Design review of a minibinder against a DnaD domain-containing protein

The starting design is a 73-residue minibinder that sets three helices and one short strand against a DnaD domain-containing protein from Erysipelotrichales. All structures and binding outcomes here come from computation, and none has been measured.

Target sequence, possibly one domain of the protein: MICYHKEDVEDLRKHEGQYYMPNALFDTMQYKLIRLEVKWAYVACLNVLLQGPSYDKEGRAFIKDDHPQVIEILKDLAHKKVDQEKIAGYLLEMEDNGLIERVGRDIYLKKICNVF

Starting design: MPPVTAKEFVRGLIGYESPEGSRDLAAFLGQYGDALVIPKYVFEELWRLIKAESPSEEAIDRMAEELEEALNQ

Modelled complex:
Amino acid sequence: MICYHKEDVEDLRKHEGQYYMPNALFDTMQYKLIRLEVKWAYVACLNVLLQGPSYDKEGRAFIKDDHPQVIEILKDLAHKKVDQEKIAGYLLEMEDNGLIERVGRDIYLKKICNVF
Amino acid sequence: MPPVTAKEFVRGLIGYESPEGSRDLAAFLGQYGDALVIPKYVFEELWRLIKAESPSEEAIDRMAEELEEALNQ
């Protein structure tokens, strides 16, 4: 699984207070057909991960699917009263497009890479 | 090729589903390495503008200025 590891998170956290937006998410063919709203949701979740990651035995960074900040950020993207169905919809669409991998309740964000 | 401006980038996000918008996004992003690093509030304001039904020219200009300021200092 190509995901963020502890070392990646440590490097990216040097920009505390700012959001990291991977350019390849927006400028490569691999991600071209993903809806912009879903891309925005990924970036928001990535920055939750960078602020409060958990680590598995192999040093891979993850967040829980009920993490309060994940729920809050996904509510903010919807700009409405959000029910569980809308939040689950964002997570499902990110998973279907290969932006995250879910293992039980753990969400691993896939690294955005320029593959060609 | 001339550099794509922050205004063209903002327009590209608003019209993201068009081929022209995608090209402008790529050209702008290419000026900033692997990622944009922007304040959370700028990220949130960009989304607000993108979701707006008919953003005004003034709102687009203002957003572009904020984005350039954030990226250059």
């Amino acid at each position: 699984m190509i995901c963020y590891h502890k070392e990646d998170v440590e490097d990216l956290r040097k920009h505390e207070g700012q959001y990291y937006m991977p350019n390849a998410l927006f400028d490569t063919m691999q991600y071209k057909l993903i809806r912009l709203e879903v891309k925005w949701a990924y970036v928001a979740c990535l920055n939750v991960l960078l602020q409060g990651p958990s680590y598995d035995k192999e040093g891979r960074a993850f967040i829980k699917d009920d993490h309060p900040q994940v729920i809050e950020i996904l509510k903010d993207l919807a700009h409405k009263k959000v029910d569980q169905e809308k939040i689950a919809g964002y997570l499902l669409e990110m998973e279907d497009n290969g932006l995250i991998e879910r293992v039980g309740r753990d969400i691993y964000l896939k690294k955005i890479c320029n593959v060609f | 090729m001339p550099p794509v401006t922050a205004k063209e980038f903002v327009r590209g996000l608003i019209g993201y589903e068009s081929p022209e918008g995608s090209r402008d996004l790529a050209a702008f992003l290419g000026q900033y390495g692997d990622a944009l690093v922007i304040p959370k509030y700028v990220f949130e304001e960009l989304w607000r503008l993108i979701k707006a039904e008919s953003p005004s020219e003034e709102a687009i200009d203002r957003m572009a200025e904020e984005l350039e300021e954030a990226l250059n200092q």

The binder's strand pairs with a target strand, with backbone hydrogen bonds from binder L36 and I38 to target M21 and Y19. The preceding binder loop bonds to target N23, and the second helix lies against target F26 and D27. Binder L13 from the first helix joins F43, L46, W47 and I50 from the third in a cluster around target W40. Each step alters the incumbent, meaning the best design so far.

Step 1 is E44L, at a third-helix glutamate with no steady target contact. Given this change, the variant is expected to surpass the starting design in binding, and it becomes the incumbent. The leucine rests against target I73, and binder F43 gains a backbone hydrogen bond to target W40. A nonpolar side chain probably extends the hydrophobic interface over a spot that glutamate serves poorly.

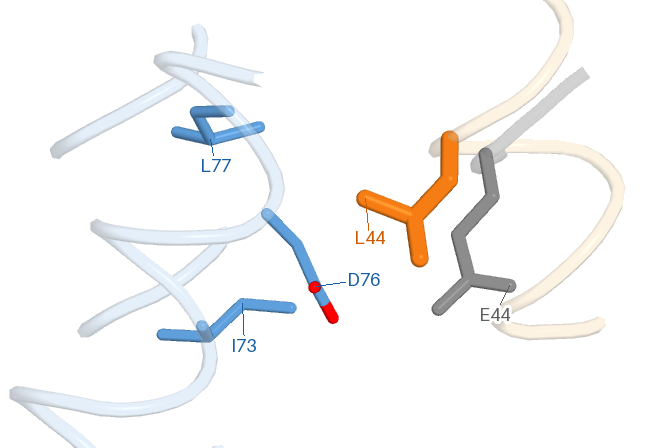
E44L is shown with target I73, D76 and L77, with the old side chain gray, the new one orange and the target's residues blue. Here and below, any dashes link polar atoms that lie close in one sampled model; the text follows the consensus of the predictions, so the two can differ.

Step 2 is L29M in the second helix, where leucine touches target N23 and D27 and has a backbone hydrogen bond with N23. The change is predicted to be affinity-neutral, so the incumbent stays. Methionine meets target N23 and F26 without that bond. One sizeable nonpolar side chain seems able to stand in for another here.

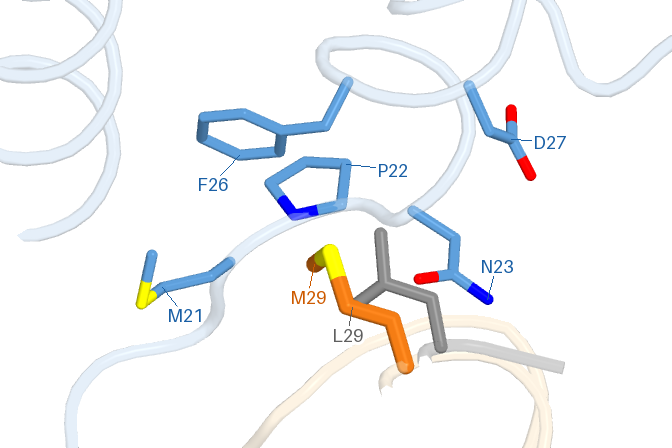
L29M is shown with target N23, F26 and D27.

Step 3 is G33N, at a loop glycine whose backbone bonds to target N23. The modelled interaction is essentially undisturbed, and the change is not kept. The asparagine only grazes target N23, but neighbouring binder Y32 picks up a backbone bond to it, which may compensate.

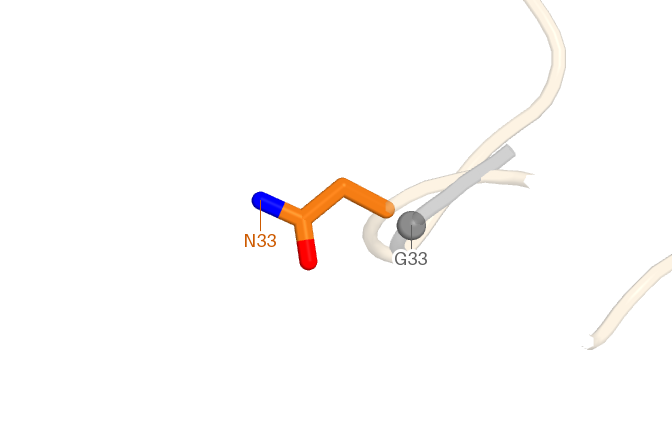
G33N is shown with no target residue near enough to draw.

Step 4 is V37H/I38D in the strand. The valine lies against target H15 and Q18, while the isoleucine pairs with the backbone of target Y19 and touches M21. This variant is one to drop, as it is predicted to bind far worse. It cannot be placed reliably on the target, so its contacts are unknown. A charge beside nonpolar target M21 is a plausible cause, as is aspartate's poor fit to strands, but neither change is tested alone.

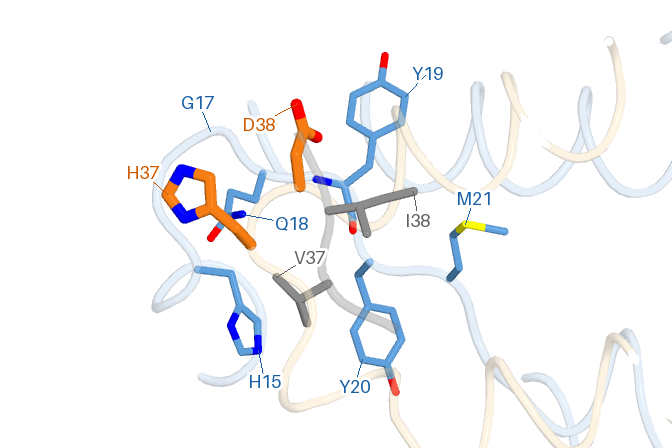
V37H/I38D is laid onto the earlier design's pose, beside target H15, Q18, Y19 and M21.

Step 5 is A35L/L46I, changing a strand alanine that touches target Y20 and a third-helix leucine that touches target W40. Given the pair, the variant is expected to fall short of the incumbent in binding. Binder L35 reaches target Y20 and P22, and I46 still meets W40, but binder F43 loses target M21 and binder I50 loses target W40. Extra bulk on the strand or beta branching in the helix could disturb the cluster, and the two effects cannot be separated.

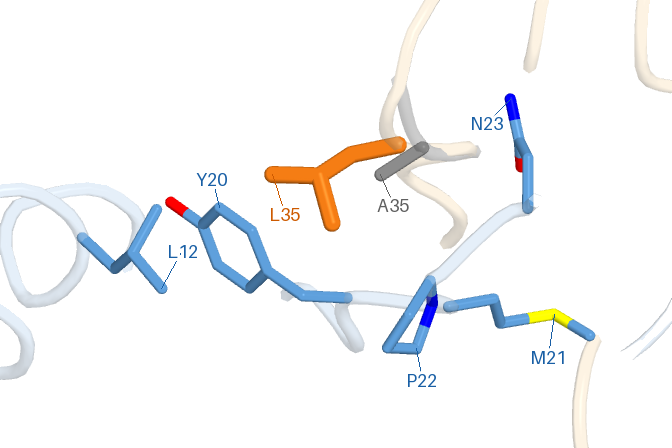
A35L is shown with target Y20, M21 and P22.

Step 6 is L36R, at the binder strand residue that makes backbone hydrogen bonds with target M21 and N23. The prediction marks it as affinity-reducing. Arginine keeps the pairing with M21 but loses the bond to N23, and new contacts elsewhere, including binder D34 to target N114, do not make up the difference. A long, charged side chain probably sits less well than leucine beside the target's methionine.

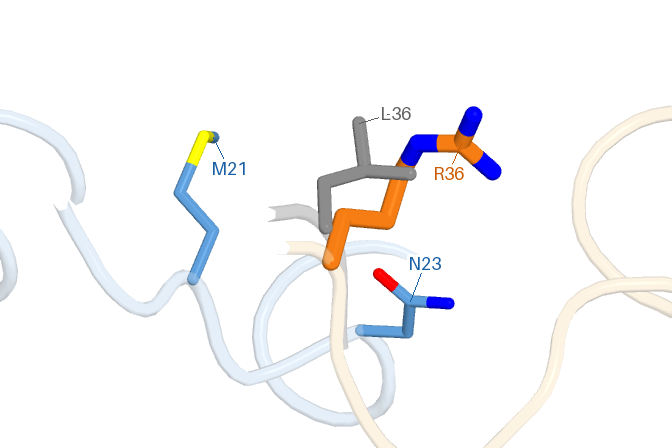
L36R is shown with target M21 and N23.

Step 7 is F43V in the third helix, where the ring nestles among target Y19, M21, W40, V43 and A44. Due to this change, the computed interaction is severely undermined. Of those partners the valine retains only Y19 and W40, and the backbone bond to W40 goes too. It is probably much too short to fill the pocket.

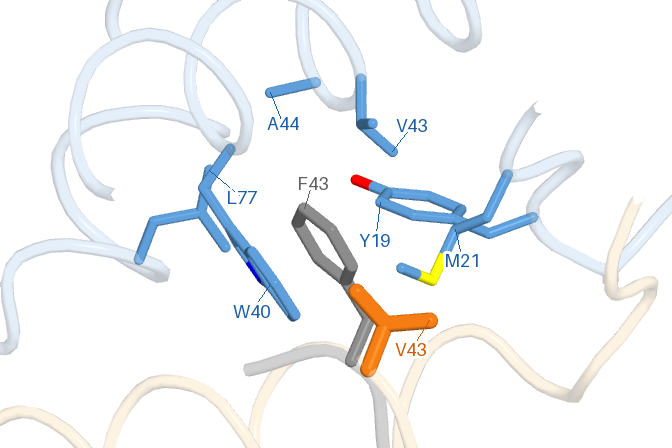
F43V is shown with target Y19, M21, W40, V43 and A44.

Step 8 is K40T, at a third-helix lysine lying against target Y19. The variant is dropped, with weaker predicted binding. Threonine keeps that contact and adds hydrogen bonds to the backbone of target G17, while binder L44 loses target I73. The new bonds may shift the helix at the expense of more useful hydrophobic packing.

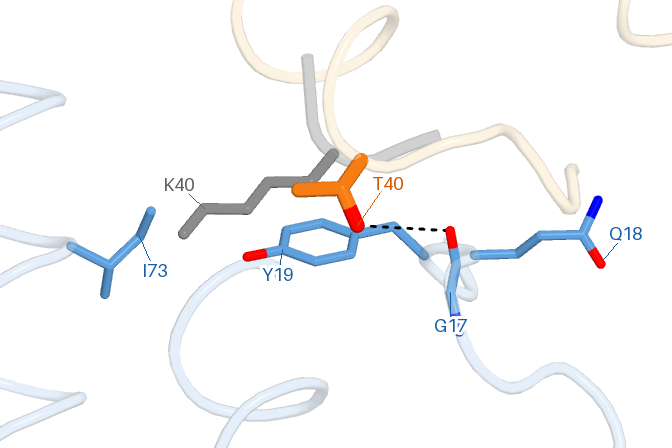
K40T is shown with target G17, Y19 and I73.

Step 9 is W47P. This third-helix tryptophan spans target L36, E37, W40 and L77 and bonds to the backbone of L77. Given proline here, the variant is expected to fall far short of the incumbent in binding. The residue now touches only target W40 and L77, and binder Y16, L29 and F43 each give up a contact. Losing the large ring and straining the helix with proline probably both contribute.

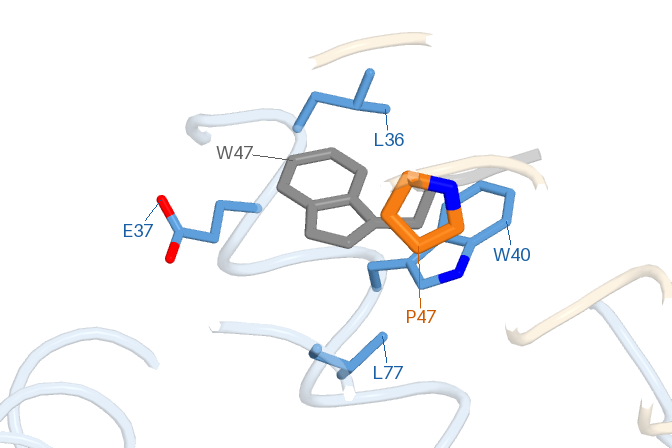
W47P is shown with target L36, E37, W40 and L77.

Step 10 is V37Y, at the strand valine next to target H15 and Q18. It is computed to be affinity-neutral and is not carried forward. Tyrosine keeps both partners, reaches target Y20 and adds a backbone hydrogen bond with Q18. There appears to be room for a ring, although the added contacts bring no clear benefit.

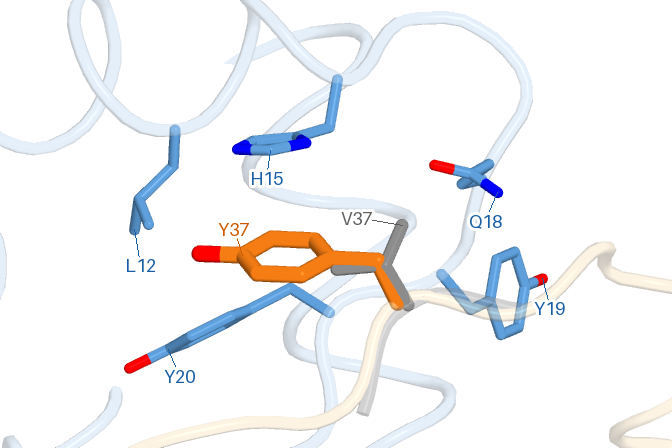
V37Y is shown with target H15, Q18 and Y20.

Step 11 is F43L, again replacing the ring held among target Y19, M21, W40, V43 and A44. Due to the change, the modelled interaction is weakened. Leucine holds target Y19, W40 and V43, along with the backbone bond, but misses M21 and A44. The loss is smaller than with valine, which suggests that the pocket rewards being filled more completely.

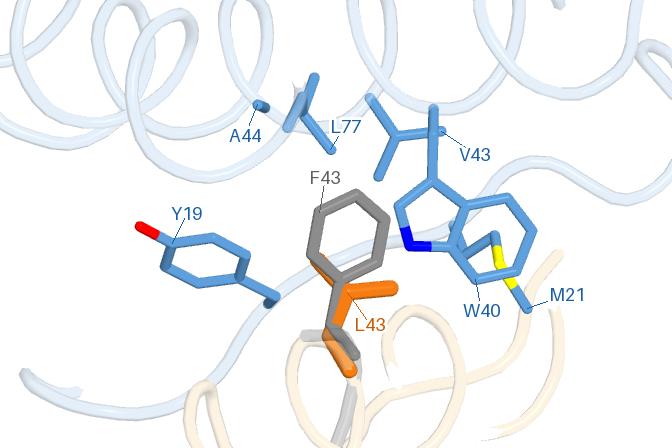
F43L is shown with target Y19, M21, W40, V43 and A44.

Step 12 is L46Q, at one of the binder leucines against target W40. This variant is predicted to bind worse and is set aside. Glutamine still touches W40, while in the binder's second helix L25 gains target F26 and L29 loses target D27. A polar amide is probably a poorer cover for the tryptophan ring, even though the contact persists.

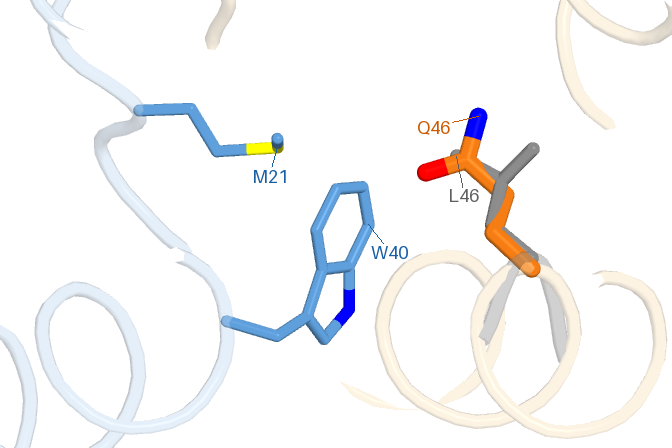
L46Q is shown with target M21 and W40.

Step 13 is S22R/I38Y. The second-helix serine only brushes target K32, and the strand isoleucine pairs with target Y19 and touches M21. Given both changes, the variant is expected to bind better than the incumbent, and it takes its place. Tyrosine preserves the isoleucine's contacts, while arginine brings a like charge close to target K32. Binder L25 gains target F26, but binder F43 and K51 lose target M21 and H79, respectively. An aromatic ring may suit the methionine well enough to outweigh any repulsion, though neither change can be credited alone.

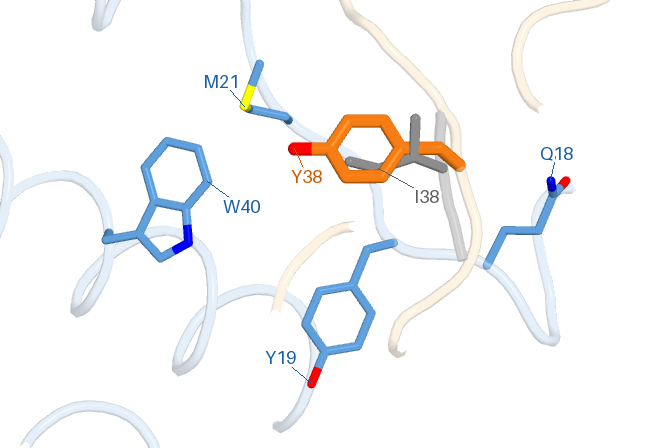
I38Y is shown with target Q18, Y19, M21 and W40.

Step 14 tries L29M on the new incumbent, in which the leucine touches target N23, F26 and D27. The predicted effect on affinity is neutral, and leucine stays. Methionine trades target D27 for M21 and gains a backbone bond with N23 as binder L36 loses its own. These exchanges seem to cancel out.

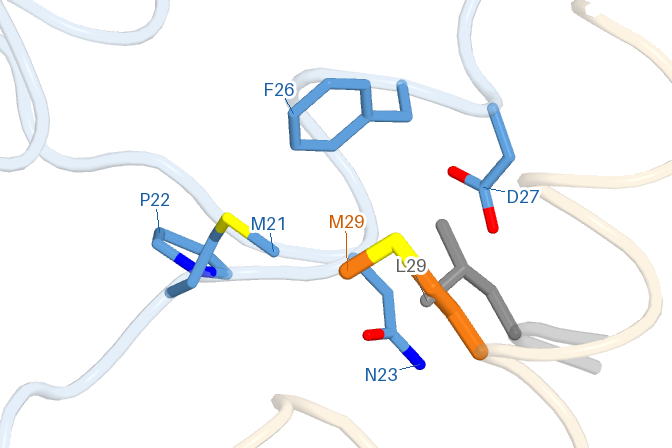
L29M is shown with target M21, N23, F26 and D27.

Step 15 is M1S, at the binder's N-terminus, which has no lasting contact with the target. With this change the predicted interaction is reinforced, and the variant becomes the incumbent. Serine makes no steady contact either, so the interface offers no explanation for the gain.

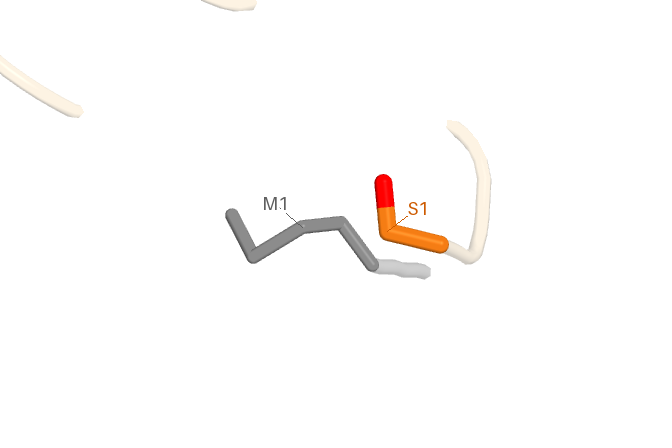
M1S is shown with no target residue close enough to appear.

Step 16 is L29N, at the leucine resting on target N23, F26 and D27. The variant is one to drop, since it is expected to bind worse. Asparagine touches N23 and has a backbone bond with it, but leaves F26 and D27. Together with the tolerance of methionine, this suggests that the position needs a nonpolar side chain with some reach.

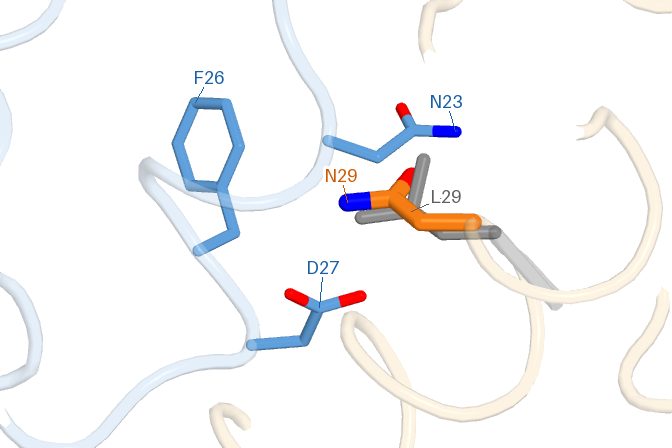
L29N is shown with target N23, F26 and D27.

Step 17 is L25V, at a second-helix leucine touching target F26. The change is predicted to be affinity-enhancing and joins the incumbent. Valine still meets F26, while binder R22 leaves the vicinity of target K32 and settles against target L33. Binder Y16 also bonds to the backbone of K32, although binder L29 loses target D27. The smaller side chain may let the helix seat itself in a way that eases charge repulsion.

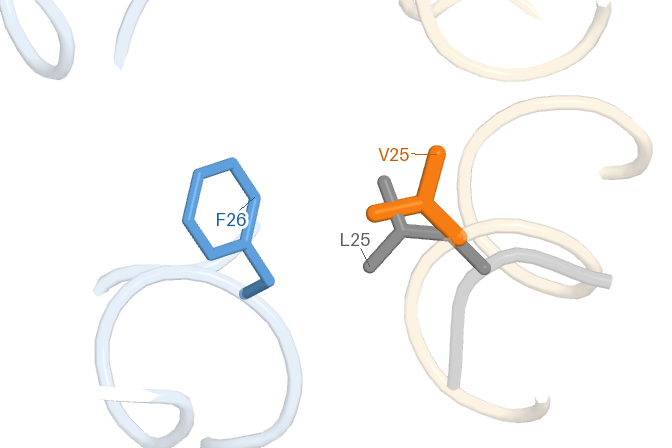
L25V is shown with target F26.

Step 18 is A35S, at the strand alanine against target Y20. Given serine, the variant is expected to roughly equal the incumbent in binding, so alanine is retained. The contact with Y20 persists, suggesting that a small side chain serves here with or without a hydroxyl.

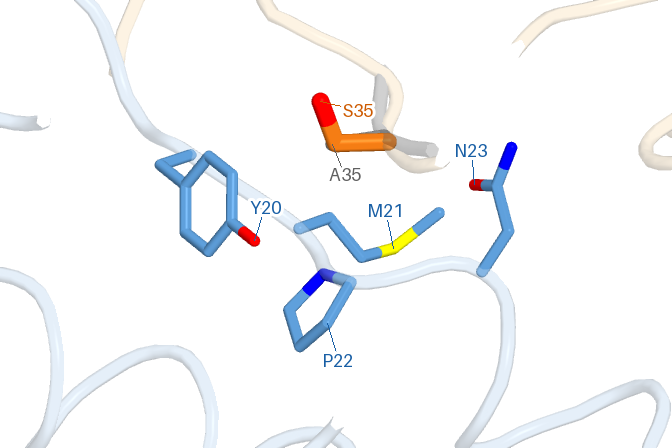
A35S is shown with target Y20, M21, P22 and N23.

The best design overall is the incumbent from step 17, carrying M1S/S22R/L25V/I38Y/E44L. It is predicted to bind far better than the start, and its interface is modelled with confidence.

Final design: SPPVTAKEFVRGLIGYESPEGRRDVAAFLGQYGDALVYPKYVFLELWRLIKAESPSEEAIDRMAEELEEALNQ

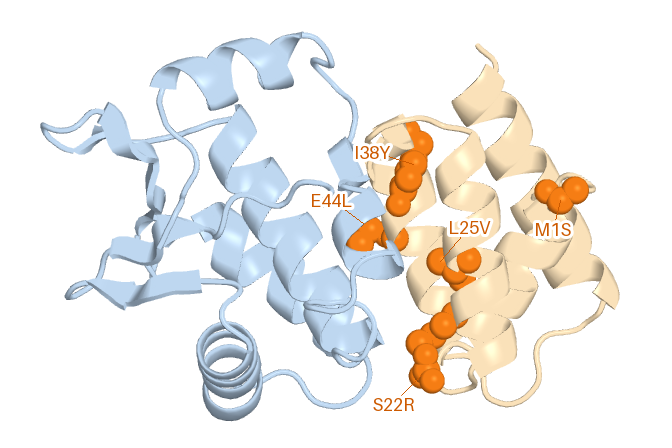
The final complex is shown with the target pale blue, the binder pale orange and the side chains that differ from the start as orange spheres.

The predictions favor a binder that surrounds target W40 with large hydrophobic side chains. On the binder's third helix, that means phenylalanine at 43, tryptophan at 47 and leucine at 46, with another leucine at 44 to reach target I73. They also favor a strand paired with target Y19 and M21, carrying leucine at binder position 36 and isoleucine or tyrosine at 38, the tyrosine having come with arginine at 22. Binder position 35 accepts alanine or serine, and 37 accepts valine or tyrosine. Facing target F26, valine is preferred to leucine at binder position 25, and leucine or methionine suits 29. Serine at position 1 is favored for no visible reason.

On the binder, the predictions argue against smaller side chains at 43, proline at 47, polar amides at 29 or 46, arginine at 36 and threonine at 40, as well as the pairs V37H/I38D and A35L/L46I. Extra contacts at the edge of the site appear to count for less than keeping the strand paired and the hydrophobic cluster filled.